The starting design was an 80-residue minibinder, modelled with one of its strands lying alongside a strand of its target, a bacterial peptidase S24/S26A/S26B/S26C domain-containing protein.

Target sequence: MLDSALYRGQHLFALRVQGNSMRGAGILDGDLAICTPRQYAQNGEIVVALIHGEEATVKRFFSHSDHVELRPENPDYAVMRYGFDEVLVQGRVVGIQRVMETG

Starting design: SEMKVLRREKDYIEVEFEGYRIKVFVREDGQMFAYLPEEEALLSAPPIDLENIKTEEDLDKAIKETLKEVLKIYRKRKSQ

Folding the sequences together gives this model.
Amino acid sequence: MLDSALYRGQHLFALRVQGNSMRGAGILDGDLAICTPRQYAQNGEIVVALIHGEEATVKRFFSHSDHVELRPENPDYAVMRYGFDEVLVQGRVVGIQRVMETG
Amino acid sequence: SEMKVLRREKDYIEVEFEGYRIKVFVREDGQMFAYLPEEEALLSAPPIDLENIKTEEDLDKAIKETLKEVLKIYRKRKSQ
Repeated sequence: MLDSALYRGQHLFALRVQGNSMRGAGILDGDLAICTPRQYAQNGEIVVALIHGEEATVKRFFSHSDHVELRPENPDYAVMRYGFDEVLVQGRVVGIQRVMETG
Repeated sequence: SEMKVLRREKDYIEVEFEGYRIKVFVREDGQMFAYLPEEEALLSAPPIDLENIKTEEDLDKAIKETLKEVLKIYRKRKSQ
């Protein structure tokens, strides 16, 4: 259940996180990433991007003079480099939802 | 508002429009991307309908109209 006070005035979507590439940002395998739809990305943001029209990924966005880096927050994963015309930004991660088991 | 083409490259054009310097990429399927170096921002746009593009001037006009719309959204979202 999303807290509407935290996301007031935003149309949101969610996607299930698979894998641990964003662990250093506190985003874990199985989390529900809460995203605001956006058609742009700026340096340092955690974005949802569609790469080559096929695979959605959650990574930190960094632009350089002639390319984009999609950076994991996990040293076990490689930084991926793409042309500006290869990264179709779908949204920005603004929160997560995680079910915690007690005991 | 006028779009000024600064350079034409193999894979993109560089323009000045509405106070931004922009690298514009249009793929063969019509998908358009706009990179704003001074903003450090990459913008995605709805595809251009390439079927009705016969000249370089036609393409420039379509790019301008698409940029007008995506920059409007960009400024609105950034200000919030």

All structures and changes in binding described here were computed, and none was measured.

Binder strand 5 paired with the target through backbone hydrogen bonds, joining binder E40, L42 and S44 to target N43, A41 and Q39, respectively. The side chain of binder L42 rested against a hydrophobic patch formed by target F61, F84 and V87. From strands 3 and 4, binder F25, F33 and Y35 gathered around target F84, while binder K23 and R27 hydrogen-bonded to the backbone of target S65 and D85, respectively. Binder L43, together with Y74 and R77 on helix 1, lay against target Y40.

Each candidate was made from the template, meaning the best design so far, and compared with it. All replacements were in the binder.

The first candidate combined A to H at position 41 with Y to S at position 74, and its predicted hold on the target was far weaker. Binder A41 had touched target Q42, while binder Y74 had leaned on target Y40 and hydrogen-bonded to target Q42. The candidate could not be placed reliably on the target. Serine may have been too short to maintain the helix contacts, or histidine too bulky for its place on strand 5, but the two effects could not be separated.

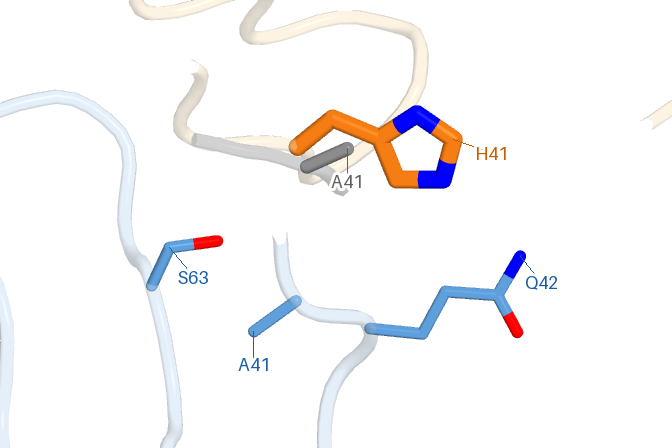
A to H at position 41, with the old side chain in gray, the new one in orange and target A41, Q42 and S63 in blue. Throughout, dashed lines are the polar contacts of just the one model drawn; the text counts only contacts that most of the models share.

Relative to the template, F to Y at position 33 was predicted to bind far worse. Binder F33, on strand 4, had contacted target F84, D85 and L88, and no dependable bound arrangement emerged with tyrosine. The replacement added only a hydroxyl, which suggested that this partly hydrophobic site lacked either the room or a hydrogen-bonding partner for it.

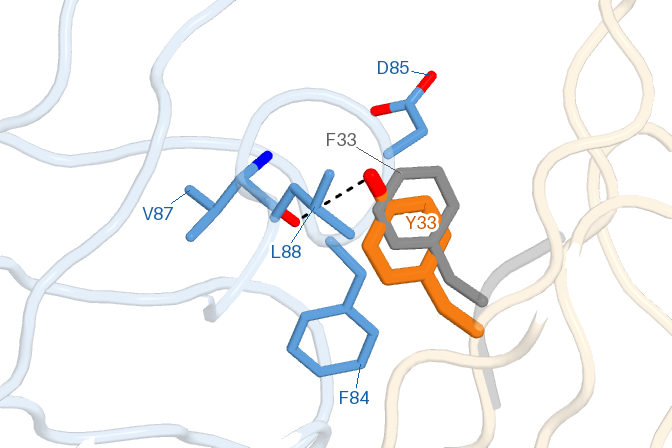
F to Y at position 33, beside target F84, D85, V87 and L88.

In terms of computed binding, the candidate with Q to I at position 31 and L to M at position 43 was essentially unchanged. Isoleucine on strand 4 only grazed target L88, as glutamine had, and methionine on strand 5 took over leucine's contact with target Y40. Elsewhere, binder R27 stopped resting against target D85. Both positions seemed to allow some variation, but neither replacement was kept.

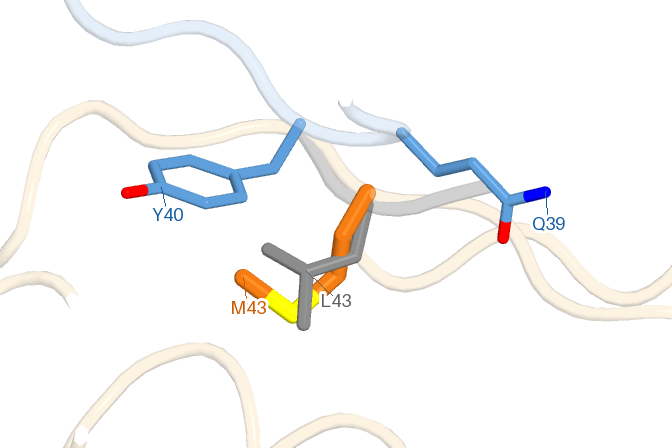
L to M at position 43, beside target Q39 and Y40.

Predicted affinity for Q to V at position 31 with Y to M at position 74 showed a steep decline from the template. Binder Q31 had made only a marginal contact with target L88, whereas binder Y74 had engaged target Y40 and Q42. The new complex was too uncertain to interpret. Methionine has neither tyrosine's ring nor its hydroxyl, making position 74 the likelier cause, although that replacement was not tested alone.

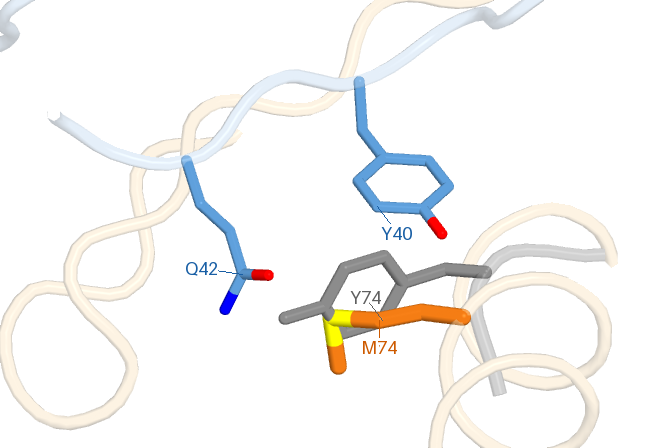
Y to M at position 74, with target Y40 and Q42.

According to the prediction, the candidate with R to H at position 27 bound far worse than the template. From strand 3, arginine had lain against target D85 and donated a hydrogen bond to its backbone. With histidine, the binder's placement became uncertain. Being shorter and mostly uncharged, histidine probably offered neither the reach nor the positive charge that suited this acidic residue.

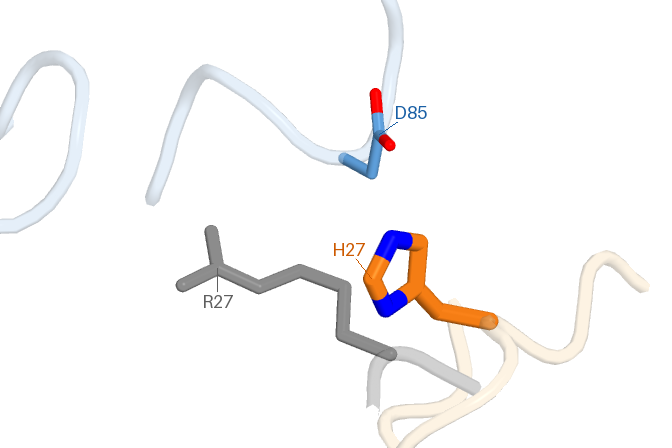
R to H at position 27, next to target D85.

With R to S at position 27 and L to W at position 42, the binder's modelled grip on the target was much weaker. The old side chains had engaged target D85 and the patch of target F61, F84 and V87, respectively, and no trustworthy complex was obtained without them. Serine may have fallen short of the aspartate, and tryptophan may have overfilled the patch. Either could have accounted for the loss.

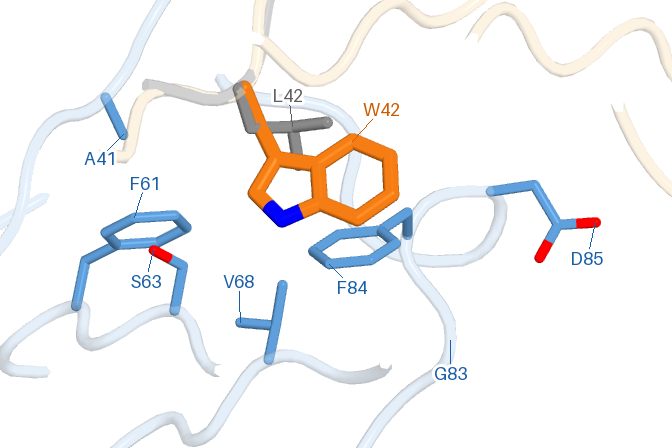
L to W at position 42, with the candidate laid onto the template's pose near target A41, F61, V68 and F84.

Compared with the template, I in place of leucine, the single replacement L to I at position 42, was expected to bind far worse. Leucine had combined a backbone hydrogen bond to target A41 with side-chain contacts to target F61, F84 and V87. Isoleucine yielded no reliable placement. Because the two residues share their size and hydrophobic character, shape was the probable issue: isoleucine branches next to the backbone and may not fit the patch while the strands are paired.

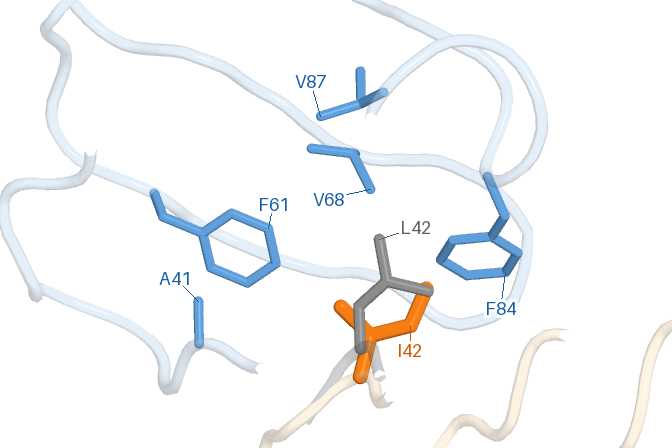
L to I at position 42, among target A41, F61, V68, F84 and V87.

Computed binding for the candidate with L to K at position 42 was severely impaired. Where leucine had nestled against target F61, F84 and V87, lysine's contacts could not be established. Lysine has a long hydrocarbon stem, but its charged tip would probably be costly to bury among side chains that offer no compensating charge.

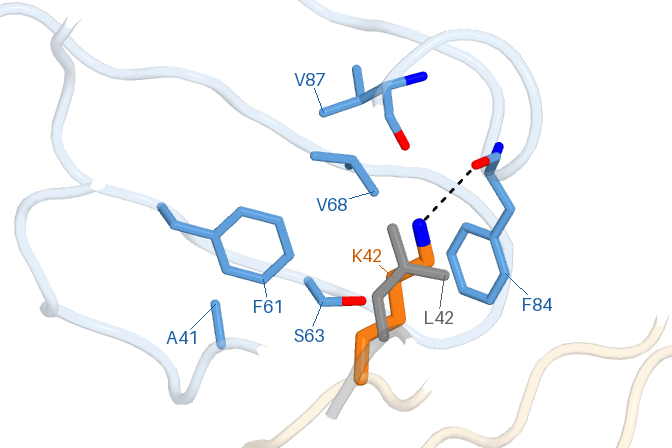
L to K at position 42, shown with target F61, S63, F84 and V87.

For M to V at position 32 with Y to H at position 35, predicted affinity improved over the template. Both sat on strand 4, but position 32 had no persistent target contact before or after. Binder Y35 had touched target S63 and F84 and hydrogen-bonded to that serine. Histidine gave up target S63, kept target F84 and met target S65. Binder Y74 also settled against target Q42, while binder A41 lost its contact there.

The smaller ring may have fitted better beside the target loop, although an indirect contribution from valine could not be excluded. Both replacements were carried forward in the new template.

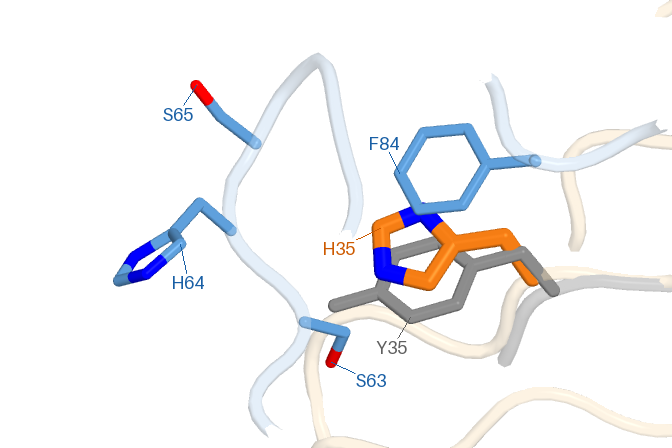
Y to H at position 35, beside target S63, H64, S65 and F84.

The prediction had S to N at position 44 binding the target better than the template. Serine, on strand 5, had hydrogen-bonded only to the backbone of target Q39. Asparagine preserved the backbone pairing there, made contact with target Q39 and L88, and added hydrogen bonds to the backbone of target V87 and V89. Its amide can both donate and accept, and probably helped by tying the binder to a second target strand. The gain came even though binder R77 now lay near the similarly charged target R38. This candidate became the template, carrying V32, H35 and N44.

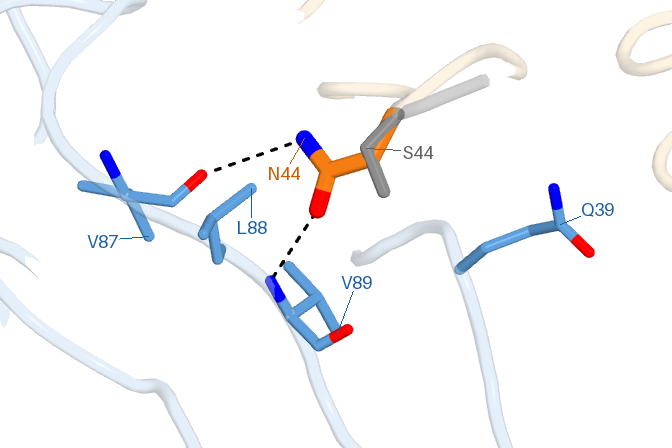
S to N at position 44, with target Q39, V87, L88 and V89.

In the candidate with F to L at position 25 and H to M at position 35, the predicted hold on the target was far weaker. Leucine on strand 3 retained the contact with target F84 and added target D85. Methionine also retained target F84 but lost target S65, and the backbone hydrogen bond from binder E39 to target Q42 disappeared. Flat rings may have suited target F84 better than aliphatic chains did, though the loss could not be assigned to either replacement.

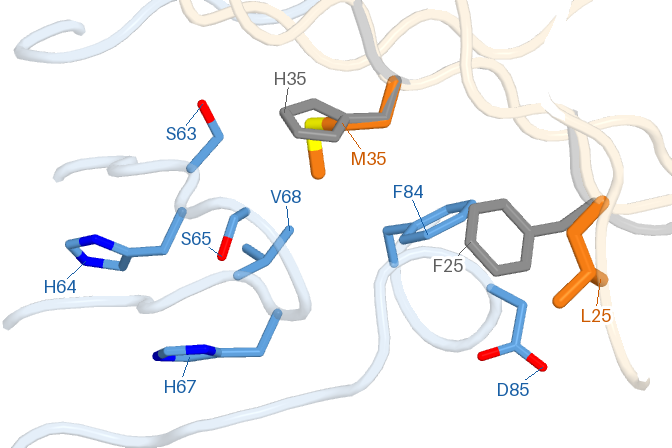
H to M at position 35 and F to L at position 25, near target S63, S65, F84 and D85.

Set against the template, I to Q at position 73 was predicted to bind about the same. Isoleucine on helix 1 had touched target Q39, whereas glutamine made no lasting contact with the target. That contact therefore seemed to contribute little. The template kept I73.

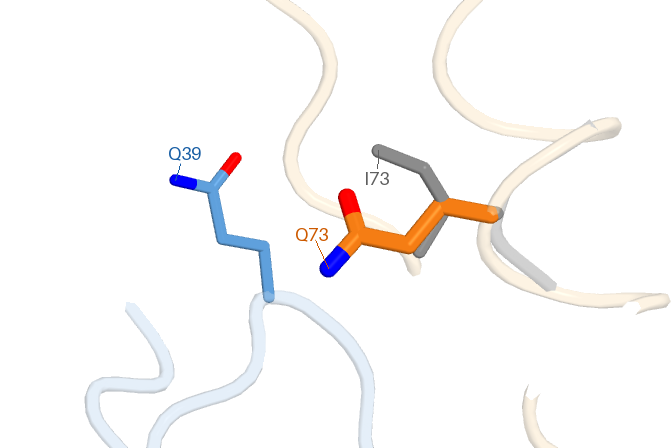
I to Q at position 73, near target Q39.

As for modelled binding, the candidate with E to N at position 40 and N to Q at position 44 was greatly impaired. Position 40 kept its backbone pairing and contact with target N43. Glutamine at position 44 still paired with target Q39 and touched target Q39, L88 and now V89, but it kept only the hydrogen bond to target V89 and lost the one to target V87. Binder L42 also lost contact with target V87. The extra methylene may have pushed the amide out of alignment, although removing the charge at position 40 could also have mattered.

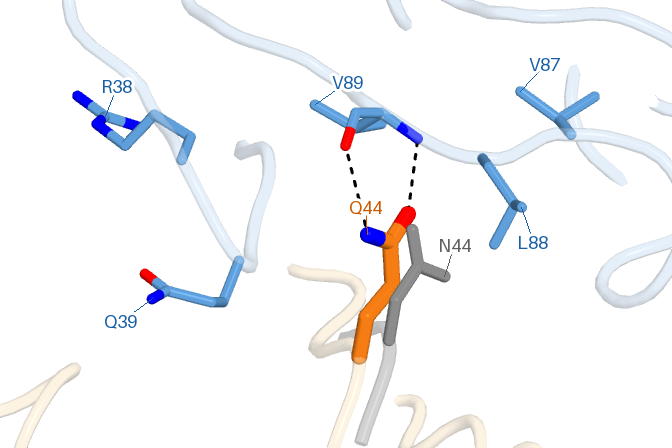
N to Q at position 44, beside target R38, Q39, V87, L88 and V89.

Expected affinity with L to S at position 42 fell far below that of the template. No credible bound structure emerged. Small, polar serine probably could not cover target F61, F84 and V87 as leucine had, and the presence of V32, H35 and N44 in the binder did not make up for it.

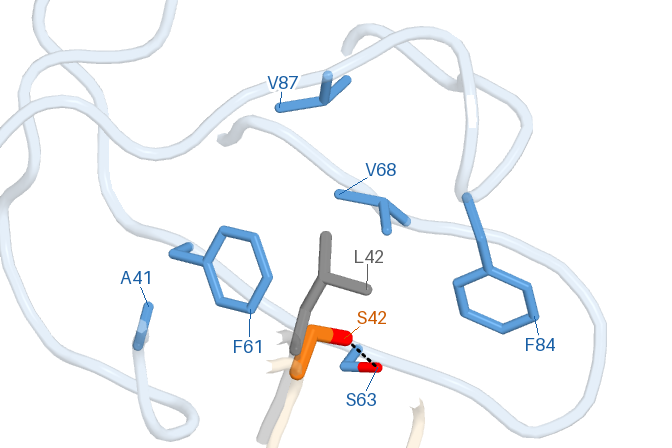
L to S at position 42, facing target A41, F61, F84 and V87.

By the prediction, L to M at position 42 with I to P at position 73 bound far worse than the template. Methionine reproduced leucine's contacts with target A41, F61, F84 and V87. Proline lost isoleucine's contact with target Q39 and only brushed target Y40. Binder R77 exchanged its hydrogen bond to the backbone of target P37 for one to target Q42, and binder N44 no longer rested against target Q39.

Since glutamine had been tolerated at position 73, losing isoleucine was an unlikely explanation in itself. Proline lacks a backbone hydrogen-bond donor and may have distorted helix 1, but a cost from methionine remained possible.

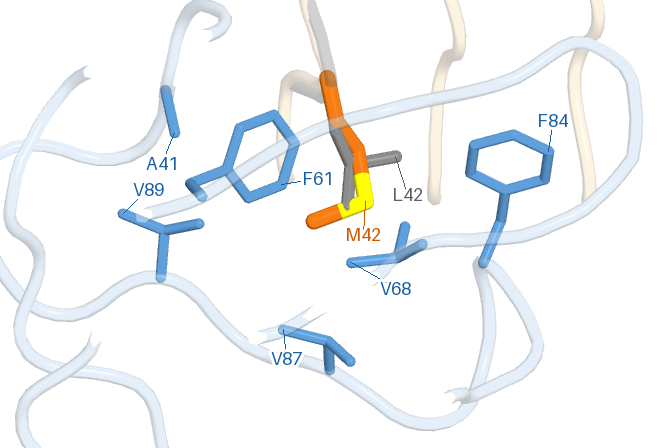
L to M at position 42, among target F61, V68, F84, V87 and V89.

With P to N at position 46, the binder's computed hold on the target was about the same. Proline, in the loop after strand 5, had no consistent target contact, and asparagine only skimmed target Q39. The position appeared too peripheral for this replacement to matter, and it was not adopted.

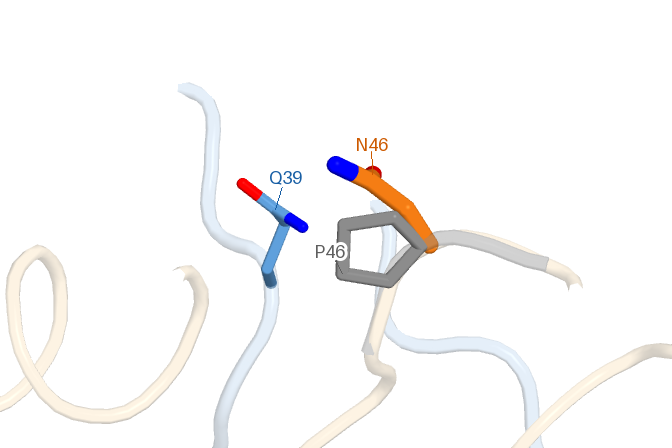
P to N at position 46, near target Q39.

Relative to the template, H to S at position 35 was predicted to bind worse. Serine still touched target F84 but lost histidine's contact with target S65, and binder E39 lost its backbone hydrogen bond to target Q42. Histidine's compact ring probably spanned target S65 and F84 in a way that serine could not. Tyrosine and methionine had not made that bridge either, so size alone did not seem sufficient.

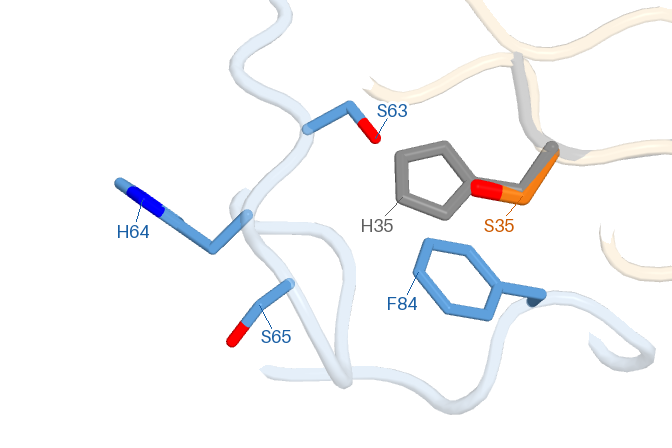
H to S at position 35, beside target S63, H64, S65 and F84.

In predicted binding, the candidate with F to L at position 33 and H to Q at position 35 was heavily impaired. Binder F33 had met target F84, D85 and L88, and binder H35 had met target S65 and F84. With both rings gone, the binder could not be positioned with any certainty. Strand 4 may have lost its fit around target F84, though each replacement's share was unknown.

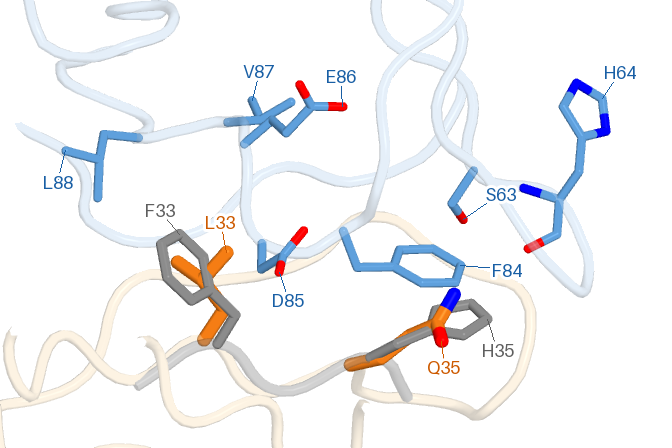
F to L at position 33 and H to Q at position 35, with the candidate laid onto the template's pose near target S63, F84, D85 and L88.

The best design overall carried M to V at position 32, Y to H at position 35 and S to N at position 44. It was predicted to bind far better than the starting design, and its interface was modelled with confidence.

Final design: SEMKVLRREKDYIEVEFEGYRIKVFVREDGQVFAHLPEEEALLNAPPIDLENIKTEEDLDKAIKETLKEVLKIYRKRKSQ

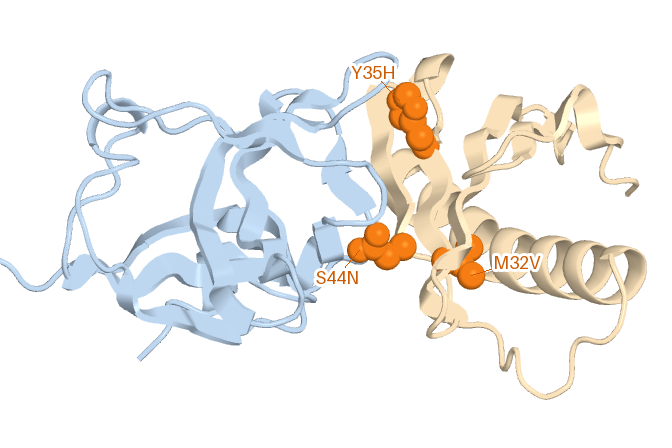
The whole final complex, with the target in pale blue, the binder in pale orange and the side chains that differ from the start as orange spheres.

Taken together, the predictions favored a binder that paired a strand with the target backbone from Q39 to N43 and supported that pairing with closely fitting side chains. At binder position 42 they favored leucine against target F61, F84 and V87, since isoleucine, lysine and serine each caused a large predicted loss on their own. At binder position 44 they favored asparagine, whose short amide reached the backbone of both target V87 and V89. This was the only gain traced to a single replacement.

Around target F84, the preferred binder residues were rings: phenylalanine at position 33, histidine at position 35 and, on weaker evidence, phenylalanine at position 25. Arginine at binder position 27 suited target D85. Tyrosine at binder position 74 appeared to suit target Y40 and Q42, though it was only ever changed alongside another residue. Binder positions 31, 43, 46 and 73 each accepted a replacement with little predicted effect.

The predictions argued against charge, small polar groups or branching next to the backbone at binder position 42, an added hydroxyl at position 33, a shorter side chain at position 27 and loss of the ring at position 35. Less firmly, because the evidence came from paired replacements, they also argued against a longer amide at position 44 and proline within the binder's helix.